# Side-chain swaps in a nanobody against a DUF4258 protein

The target is a DUF4258 domain-containing protein from an Acidobacteriota bacterium.

Target sequence: MNVLNRIKLKISRGEYNFSDHSIYDKLEIYGLTTEDILNAVSTCESIIKQTNDVRGTRYVILGSTINGMPIEVVCRFYNEKIYFITIYDYE

Starting nanobody, numbered sequentially rather than by an antibody scheme: QVQLQESGGGLVQAGGSLRLSCTYSGQFGSNPPMGWFRQAPGKERETVATILGGSGATQYADAVKGRFTISRDNAKDTVYLEMNSLKPEDTAVYYCASLRYEGGRFVADNWGQGTQVTVSS

In silico complex, binder last:
């Protein structure tokens, strides 16, 4: 199973976490909720693997919010769950 | 309305290096995702490299991995393609493009005029 499908499966099973305060701060600034992150993951068709972080491999998901706004969602695997690290918008 | 302007193309011997630049202007959001594309005579235009505006994440075509580097300078609204270890097979017109998210992927939205890169054997 490719990595994107593994991430989508974890999301569908509720095996994820938004524990980093910085992601909540960005959601507030952009006027988004965690549902927009989940929508971006569930609807995306492409992912970029990043291996240049000393804390391990990260993944950048190119997706859209519920209202169709393009966003980047950065995540990693940790303790058998997906941990969302940060997001970026393009508006 | 947006404008993209490539520069830096030229003639180089195999094994040589070139650096392409693309300056973009117009009504973009902050730090748009960008890409470099190329088209050799008689072939379809293909993706060479892309760079995202937020994370700065990059992707490369297999044929150029380890030899080409895409980068950006957001203060100058400029994206670069550093091309090293050039091969005759890299001969093409290179295009800069802005990207738009559509249908679950990025697609080219606006194109530059192109700059010729010719690699002699």
């Amino acid at each position: 199973m490719n990595v994107l499908n593994r991430i989508k499966l974890k999301i569908s099973r509720g095996e994820y976490n938004f524990s980093d305060h910085s992601i909540y701060d960005k959601l507030e600034i952009y006027g988004l909720t965690t549902e927009d992150i989940l929508n971006a993951v569930s609807t995306c068709e492409s992912i970029i693997k990043q291996t240049n972080d000393v804390r391990g491999t990260r993944y950048v998901i190119l997706g859209s919010t519920i209202n169709g706004m393009p966003i980047e969602v950065v995540c990693r695997f940790y303790n058998e769950k997906i941990y969302f690290i940060t997001i970026y918008d393009y508006e | 309305q947006v404008q993209l302007q490539e520069s830096g193309g030229g003639l180089v011997q195999a094994g040589g290096s070139l650096r392409l630049s693309c300056t973009y202007s117009g009504q973009f959001g902050s730090n748009p995702p960008m890409g470099w594309f190329r088209q050799a005579p008689g072939k379809e235009r293909e993706t060479v490299a892309t760079i995202l505006g937020g994370s700065g994440a990059t992707q490369y075509a297999d044929a150029v991995k380890g030899r080409f580097t895409i980068s950006r300078d957001n203060a100058k609204d400029t994206v670069y393609l550093e091309m090293n270890s050039l091969k005759p097979e890299d001969t093409a017109v290179y295009y800069c493009a802005s990207l738009r998210y559509e249908g679950g992927r990025f697609v080219a939205d606006n194109w530059g005029q192109g700059t010729q890169v010719t690699v002699s054997s």

All structures and binding changes here come from a prediction model's assessment of each variant's interface, not from measurement.

## Serine 55 to methionine, glycine 104 to asparagine

The binder's Ser55, in CDR2, lies against target Val60 and Tyr88 and hydrogen-bonds to Glu72 through backbone and side chain. Gly104, in CDR3, grazes target Glu45, Ser46 and Leu62.

Predicted affinity decreases sharply, and no reliable pose emerges. Methionine cannot replace serine's hydroxyl bond, though either swap could be responsible. The starting design remains the baseline.

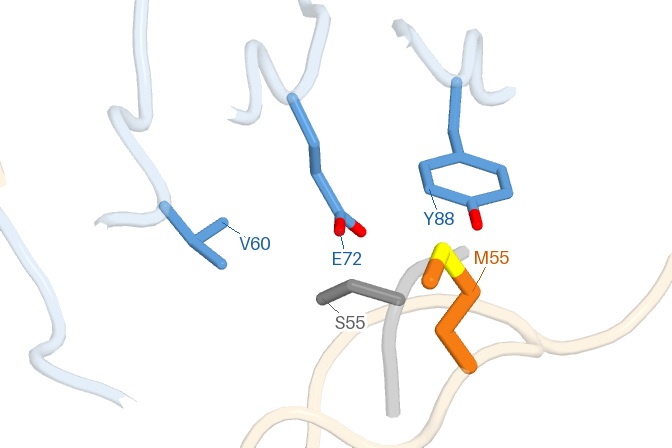
Serine 55 to methionine, overlaid on the starting pose, with the old side chain gray, the new one orange and target Val60, Glu72 and Tyr88 blue. Each close-up shows one of several predicted models, with close polar atoms joined by dashes; the text goes by what most predictions agree on, which may be fewer bonds.

## Serine 55 to threonine, tyrosine 101 to leucine, phenylalanine 106 to leucine

Ser55 offers its hydroxyl to target Glu72. In CDR3, Tyr101 covers target Leu62, Gly63 and Pro70 and bonds to Leu62's backbone, while Phe106 rests on target Leu62 and Tyr90.

This design is expected to be a stronger binder and becomes the baseline. Thr55 keeps serine's bonds and also packs against Glu72. The leucines retain the aromatics' contacts, except the hydrogen bond and the packing on Tyr90. Elsewhere, binder Gly53 gains a backbone bond to target Glu72, and binder Arg105 a salt bridge to target Glu45. Threonine's extra methyl may tighten the fit, but its contribution is not isolated.

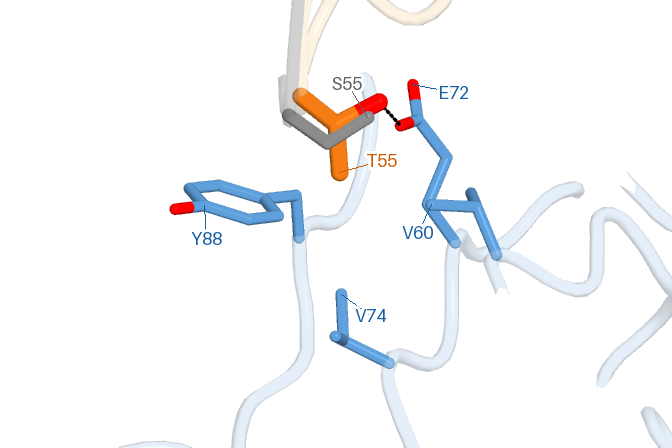
Serine 55 to threonine, with target Val60, Glu72, Val74 and Tyr88.

## Glycine 103 to proline, glycine 104 to leucine

Both CDR3 glycines brush target Glu45, and Gly104 also skims target Thr43 and Ser46.

Computed binding goes down steeply. Pro103 makes no lasting contact, Leu104 leans on Glu45, and the binder's Arg105 salt bridge disappears. The loop may need glycine's flexibility to position that arginine.

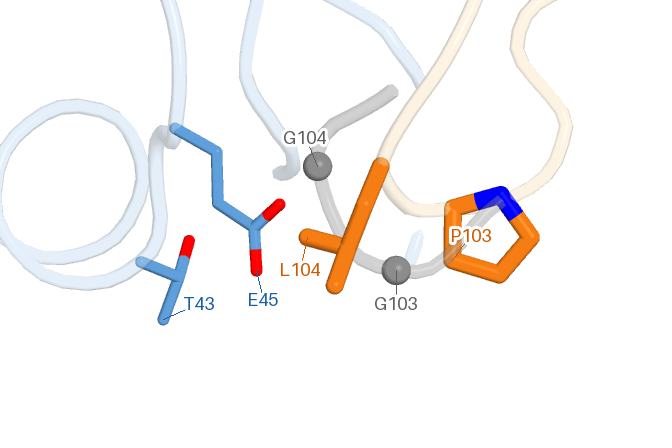
Glycine 103 to proline and glycine 104 to leucine, with target Thr43 and Glu45.

## Serine 30 to tyrosine, glycine 54 to arginine

Ser30, in CDR1, touches target Tyr90 and Glu91 and bonds to Tyr90's backbone. Gly54, in CDR2, makes only a backbone bond to target Glu72.

Predicted affinity increases, and both swaps join the baseline. Tyr30 keeps just the packing on Tyr90. Arg54 preserves the backbone bond, lies along target Glu72, Tyr88 and Tyr90, and engages Asp89 through a salt bridge and a bond to its backbone. Binder Pro33 and Leu52 gain packing on target Leu62, and binder Gly53 a backbone bond to Tyr90. Arginine plausibly suits this acidic, aromatic patch, although Tyr30 may contribute.

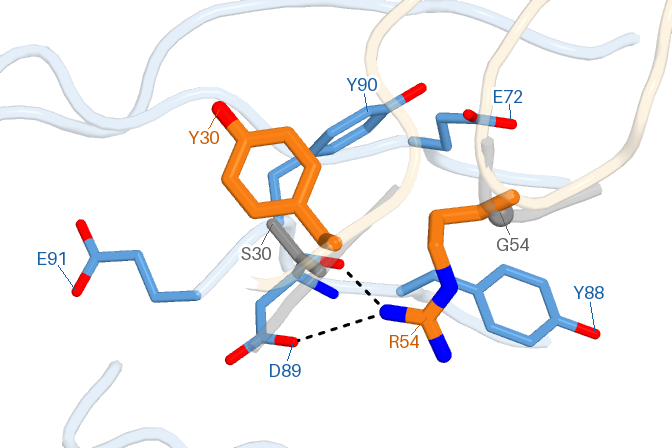
Glycine 54 to arginine and serine 30 to tyrosine, with target Glu72, Tyr88, Asp89, Tyr90 and Glu91.

## Leucine 101 to arginine, leucine 106 to alanine

Both leucines touch target Leu62, and Leu101 extends over target Gly63, Ser64 and Pro70.

A much weaker binder is expected, and its placement is uncertain. Adding charge while shortening a neighbor probably spoils the nonpolar cover over Leu62.

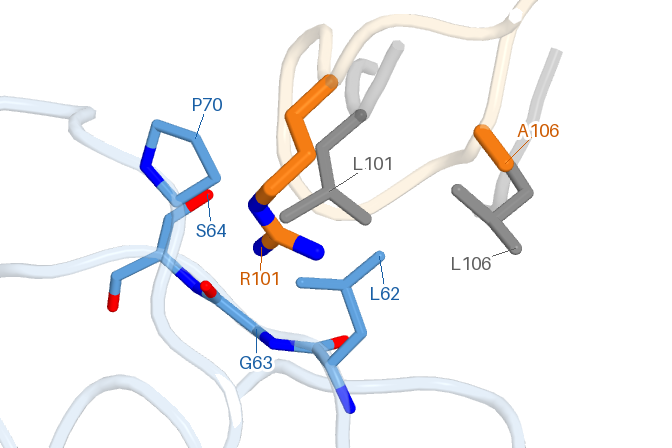
Leucine 101 to arginine and leucine 106 to alanine, overlaid on the baseline pose near target Leu62 and Pro70.

## Tyrosine 30 to serine, arginine 54 to glycine, glycine 104 to tyrosine

Tyr30 and Arg54 share target Tyr90, and Arg54 pairs with target Asp89. Gly104 bonds backbone to backbone with target Glu45.

Computed binding goes far down. Ser30 bonds to the backbone of target Tyr90 and Glu91, Gly54 keeps only its bond to target Glu72, and Tyr104 trades glycine's bond for packing. Binder Pro33, Gly53 and Gln59 also lose contacts. Arginine's removal is a likely cause, though not separable from the others.

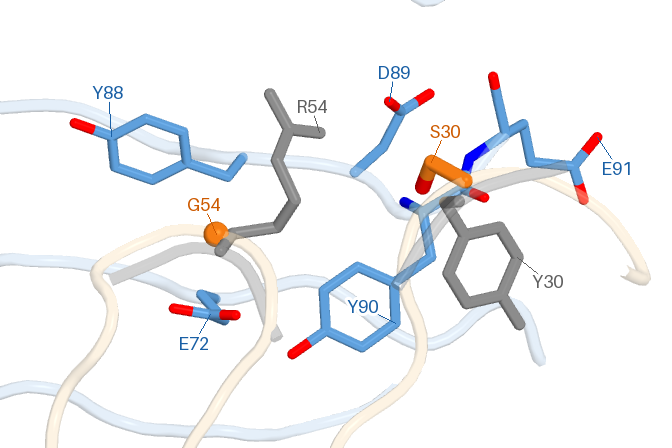
Arginine 54 to glycine and tyrosine 30 to serine, with target Glu72, Asp89, Tyr90 and Glu91.

## Glycine 53 to aspartate, threonine 58 to isoleucine, glycine 103 to proline

Gly53's backbone bonds to target Glu72 and Tyr90. Thr58 grazes target Ile48, and Gly103 skims target Thr43 and Glu45.

Predicted affinity decreases greatly, leaving no dependable pose. Aspartate may be repelled by Glu72, and proline may distort CDR3.

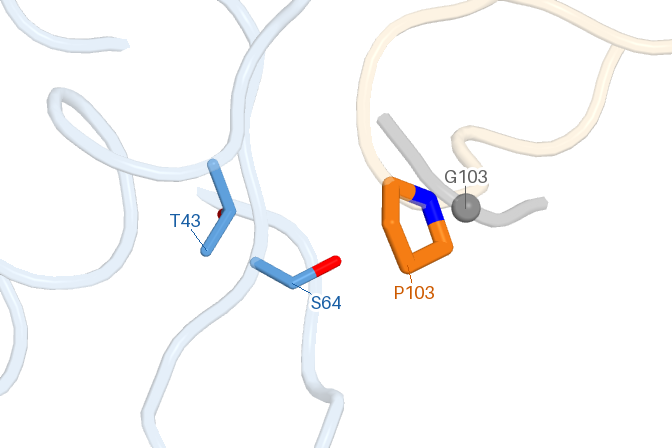
Glycine 103 to proline, overlaid on the baseline pose near target Thr43 and Ser64.

## Proline 32 to glycine, glycine 53 to leucine, arginine 105 to glutamate

Pro32 lightly touches target Tyr90, Gly53 bonds to target Glu72 and Tyr90, and Arg105 pairs with target Glu45.

The design is expected to be a far weaker binder, with no settled orientation. The charge reversal would set acid against acid, and leucine may crowd the CDR2 backbone.

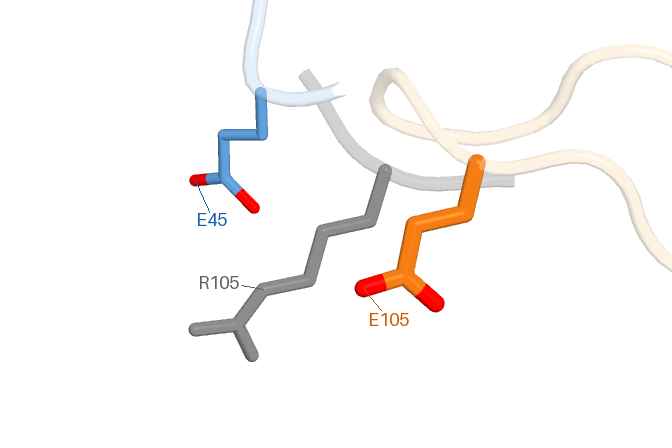
Arginine 105 to glutamate, with target Glu45.

## Asparagine 31 to tyrosine, alanine 57 to histidine, glycine 104 to aspartate

Asn31 brushes target Tyr90, Ala57 nestles against target Ile48 and Val60, and Gly104 bonds to target Glu45's backbone.

Computed binding goes down heavily, and the model cannot place the binder reliably. Histidine may be too bulky for alanine's niche, while aspartate brings a like charge toward Glu45.

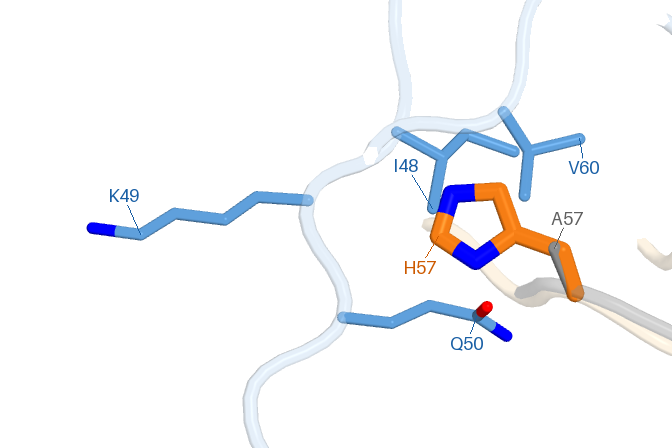
Alanine 57 to histidine, overlaid on the baseline pose near target Ile48, Gln50 and Val60.

## Leucine 52 to arginine, leucine 101 to aspartate

Leu52 spans the target's strand residues Ile48, Leu62 and Glu72. Leu101 also covers Leu62.

There is a large decrease in predicted affinity, without a trustworthy pose. Although arginine could in principle pair with Glu72, burying charges around Leu62 probably costs too much.

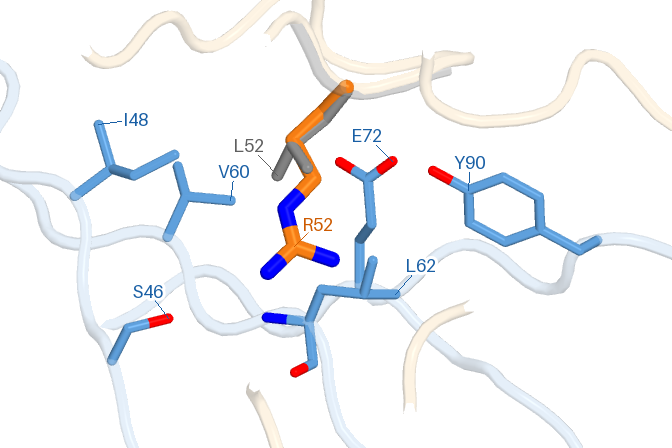
Leucine 52 to arginine, overlaid on the baseline pose near target Ile48, Leu62 and Glu72.

## Leucine 101 to tyrosine, arginine 105 to asparagine

Leu101 sits on the target patch around Leu62 and Pro70, and Arg105 bridges to target Glu45.

Predicted affinity decreases markedly, and the pose becomes uncertain. Tyr101 is accommodated in the starting design, so suspicion falls more on asparagine, which is short and cannot form a salt bridge.

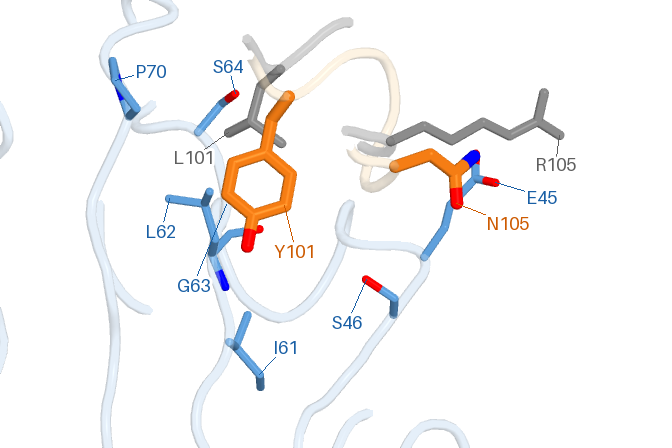
Leucine 101 to tyrosine and arginine 105 to asparagine, overlaid on the baseline pose near target Glu45, Leu62 and Pro70.

## Proline 33 to leucine, leucine 52 to valine, arginine 54 to histidine

Pro33 touches target Leu62 and Tyr90, Leu52 lies across the target's strands, and Arg54 reaches target Asp89.

The model expects a much weaker binder and finds no convincing pose. Valine and histidine may fall short of the old contacts, and losing proline may loosen CDR1.

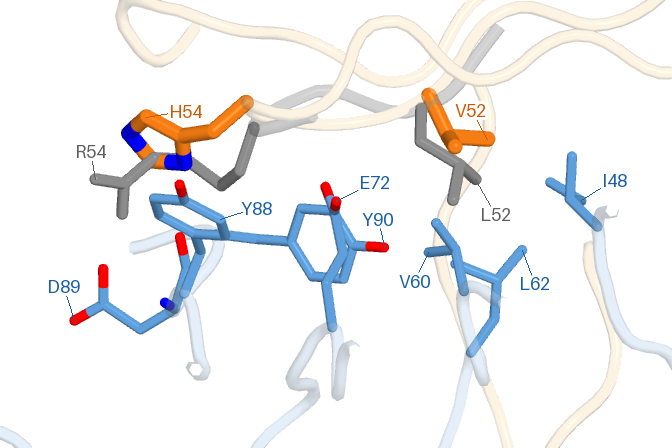
Arginine 54 to histidine and leucine 52 to valine, with target Ile48, Leu62, Glu72 and Asp89.

## Glycine 53 to lysine, leucine 101 to arginine, arginine 105 to lysine

Gly53 bonds to target Glu72 and Tyr90, Leu101 covers target Leu62, and Arg105 pairs with target Glu45.

Computed binding goes down substantially, with no clear docking arrangement. Despite the target's nearby acids, added positive charge seems unhelpful where close backbone approach or nonpolar packing is needed.

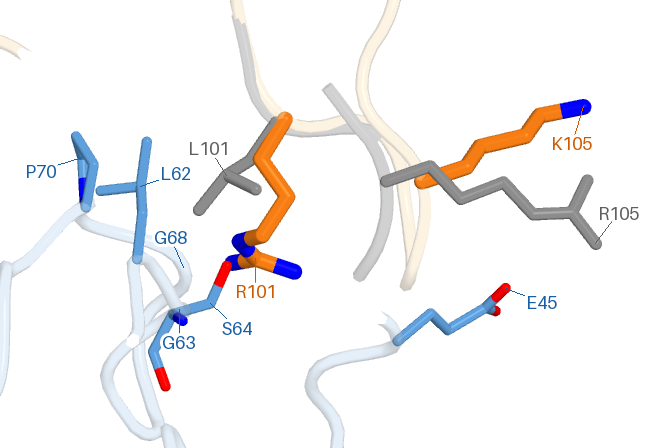
Leucine 101 to arginine and arginine 105 to lysine, overlaid on the baseline pose near target Glu45, Leu62 and Pro70.

## Leucine 52 to tryptophan, glutamine 59 to aspartate, leucine 106 to isoleucine

Both leucines contact target Leu62. Gln59 rests on target Ile48 and bonds to the backbone of neighboring Ile47.

Predicted affinity decreases steeply, and the contacts cannot be assigned. Tryptophan may overfill leucine's space, and aspartate lacks glutamine's reach and hydrogen-bond donor.

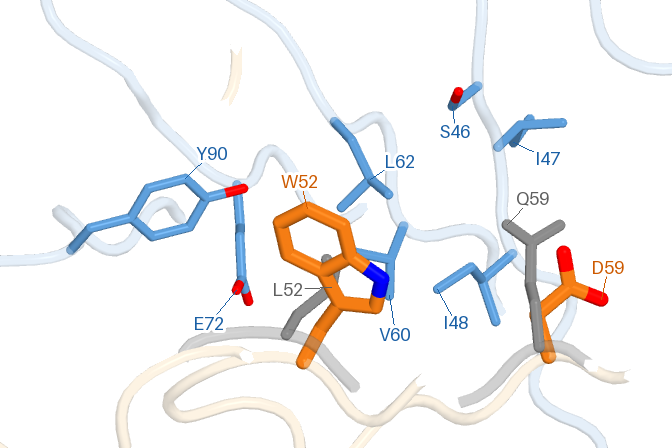
Leucine 52 to tryptophan and glutamine 59 to aspartate, with target Ile47, Ile48 and Leu62.

## Glycine 53 to arginine, glycine 104 to alanine

Both glycines bond through their backbones, Gly53 to target Glu72 and Tyr90, and Gly104 to target Glu45.

A far weaker binder is expected, with no secure pose. One or both sites may need glycine's small size or conformational freedom.

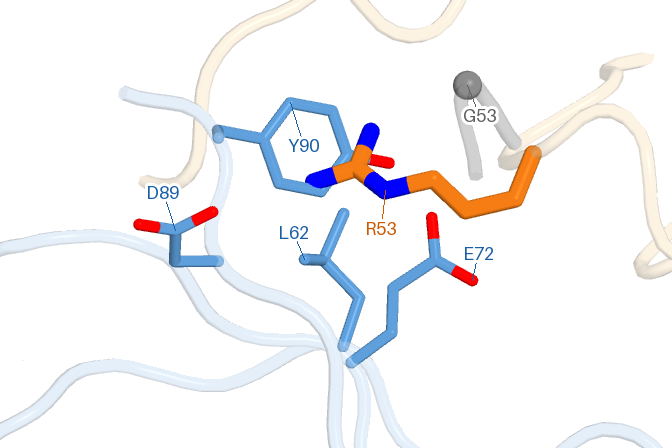
Glycine 53 to arginine, overlaid on the baseline pose near target Leu62, Glu72, Asp89 and Tyr90.

## Arginine 54 to glycine, threonine 55 to serine

Arg54 lies along target Glu72, Tyr88 and Tyr90 and pairs with Asp89. Thr55 bonds to target Glu72 and packs against it, Val60 and Tyr88.

Computed binding goes down sharply. Both positions keep their Glu72 bonds, but arginine's side-chain contacts vanish and serine packs only on Tyr88. Binder Pro33 loses target Leu62, and binder Gly53 its Glu72 bond. The remaining hydrogen bonds apparently cannot make up for the lost packing and charge pairing.

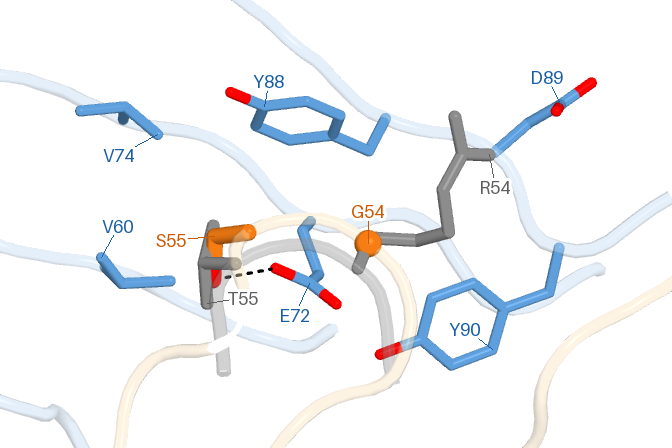
Threonine 55 to serine and arginine 54 to glycine, with target Val60, Glu72, Tyr88 and Asp89.

## What this target wants from a binder

The best design carries serine 30 to tyrosine, glycine 54 to arginine, serine 55 to threonine, tyrosine 101 to leucine and phenylalanine 106 to leucine. It is expected to be a much stronger binder than the start, and its interface is modelled with confidence.

Final sequence: QVQLQESGGGLVQAGGSLRLSCTYSGQFGYNPPMGWFRQAPGKERETVATILGRTGATQYADAVKGRFTISRDNAKDTVYLEMNSLKPEDTAVYYCASLRLEGGRLVADNWGQGTQVTVSS

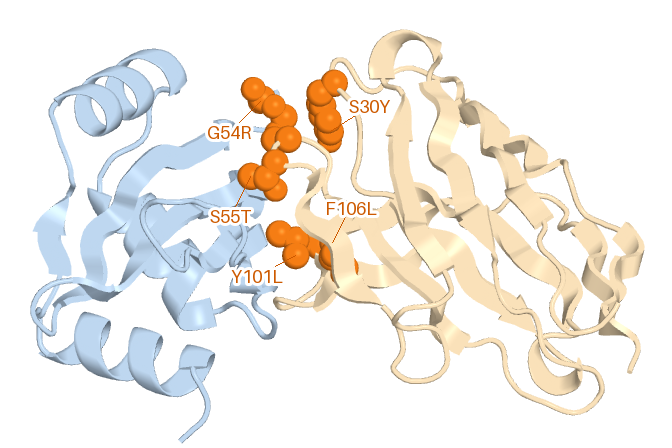
The final complex, with the target pale blue, the binder pale orange and side chains changed from the start as orange spheres.

The predictions favor a CDR2 whose backbone at 53 to 55 bonds to target Glu72. Glycine suits 53, arginine at 54 reaches target Asp89 and its flanking tyrosines, and threonine at 55 combines a hydroxyl with compact packing.

They also favor modest nonpolar side chains at binder Pro33, Leu52, Ala57, Leu101 and Leu106, covering target Ile48, Val60, Leu62 and Pro70. Around these, binder Tyr30 meets target Tyr90, binder Gln59 bonds to target Ile47, and binder Gly104 and Arg105 hold target Glu45.

The predictions disfavor designs that replace binder glycines 53, 103 or 104, put charge or much more bulk on the nonpolar patch, or give up arginine 54 or 105. Because every design combines swaps, each single-position preference remains an inference.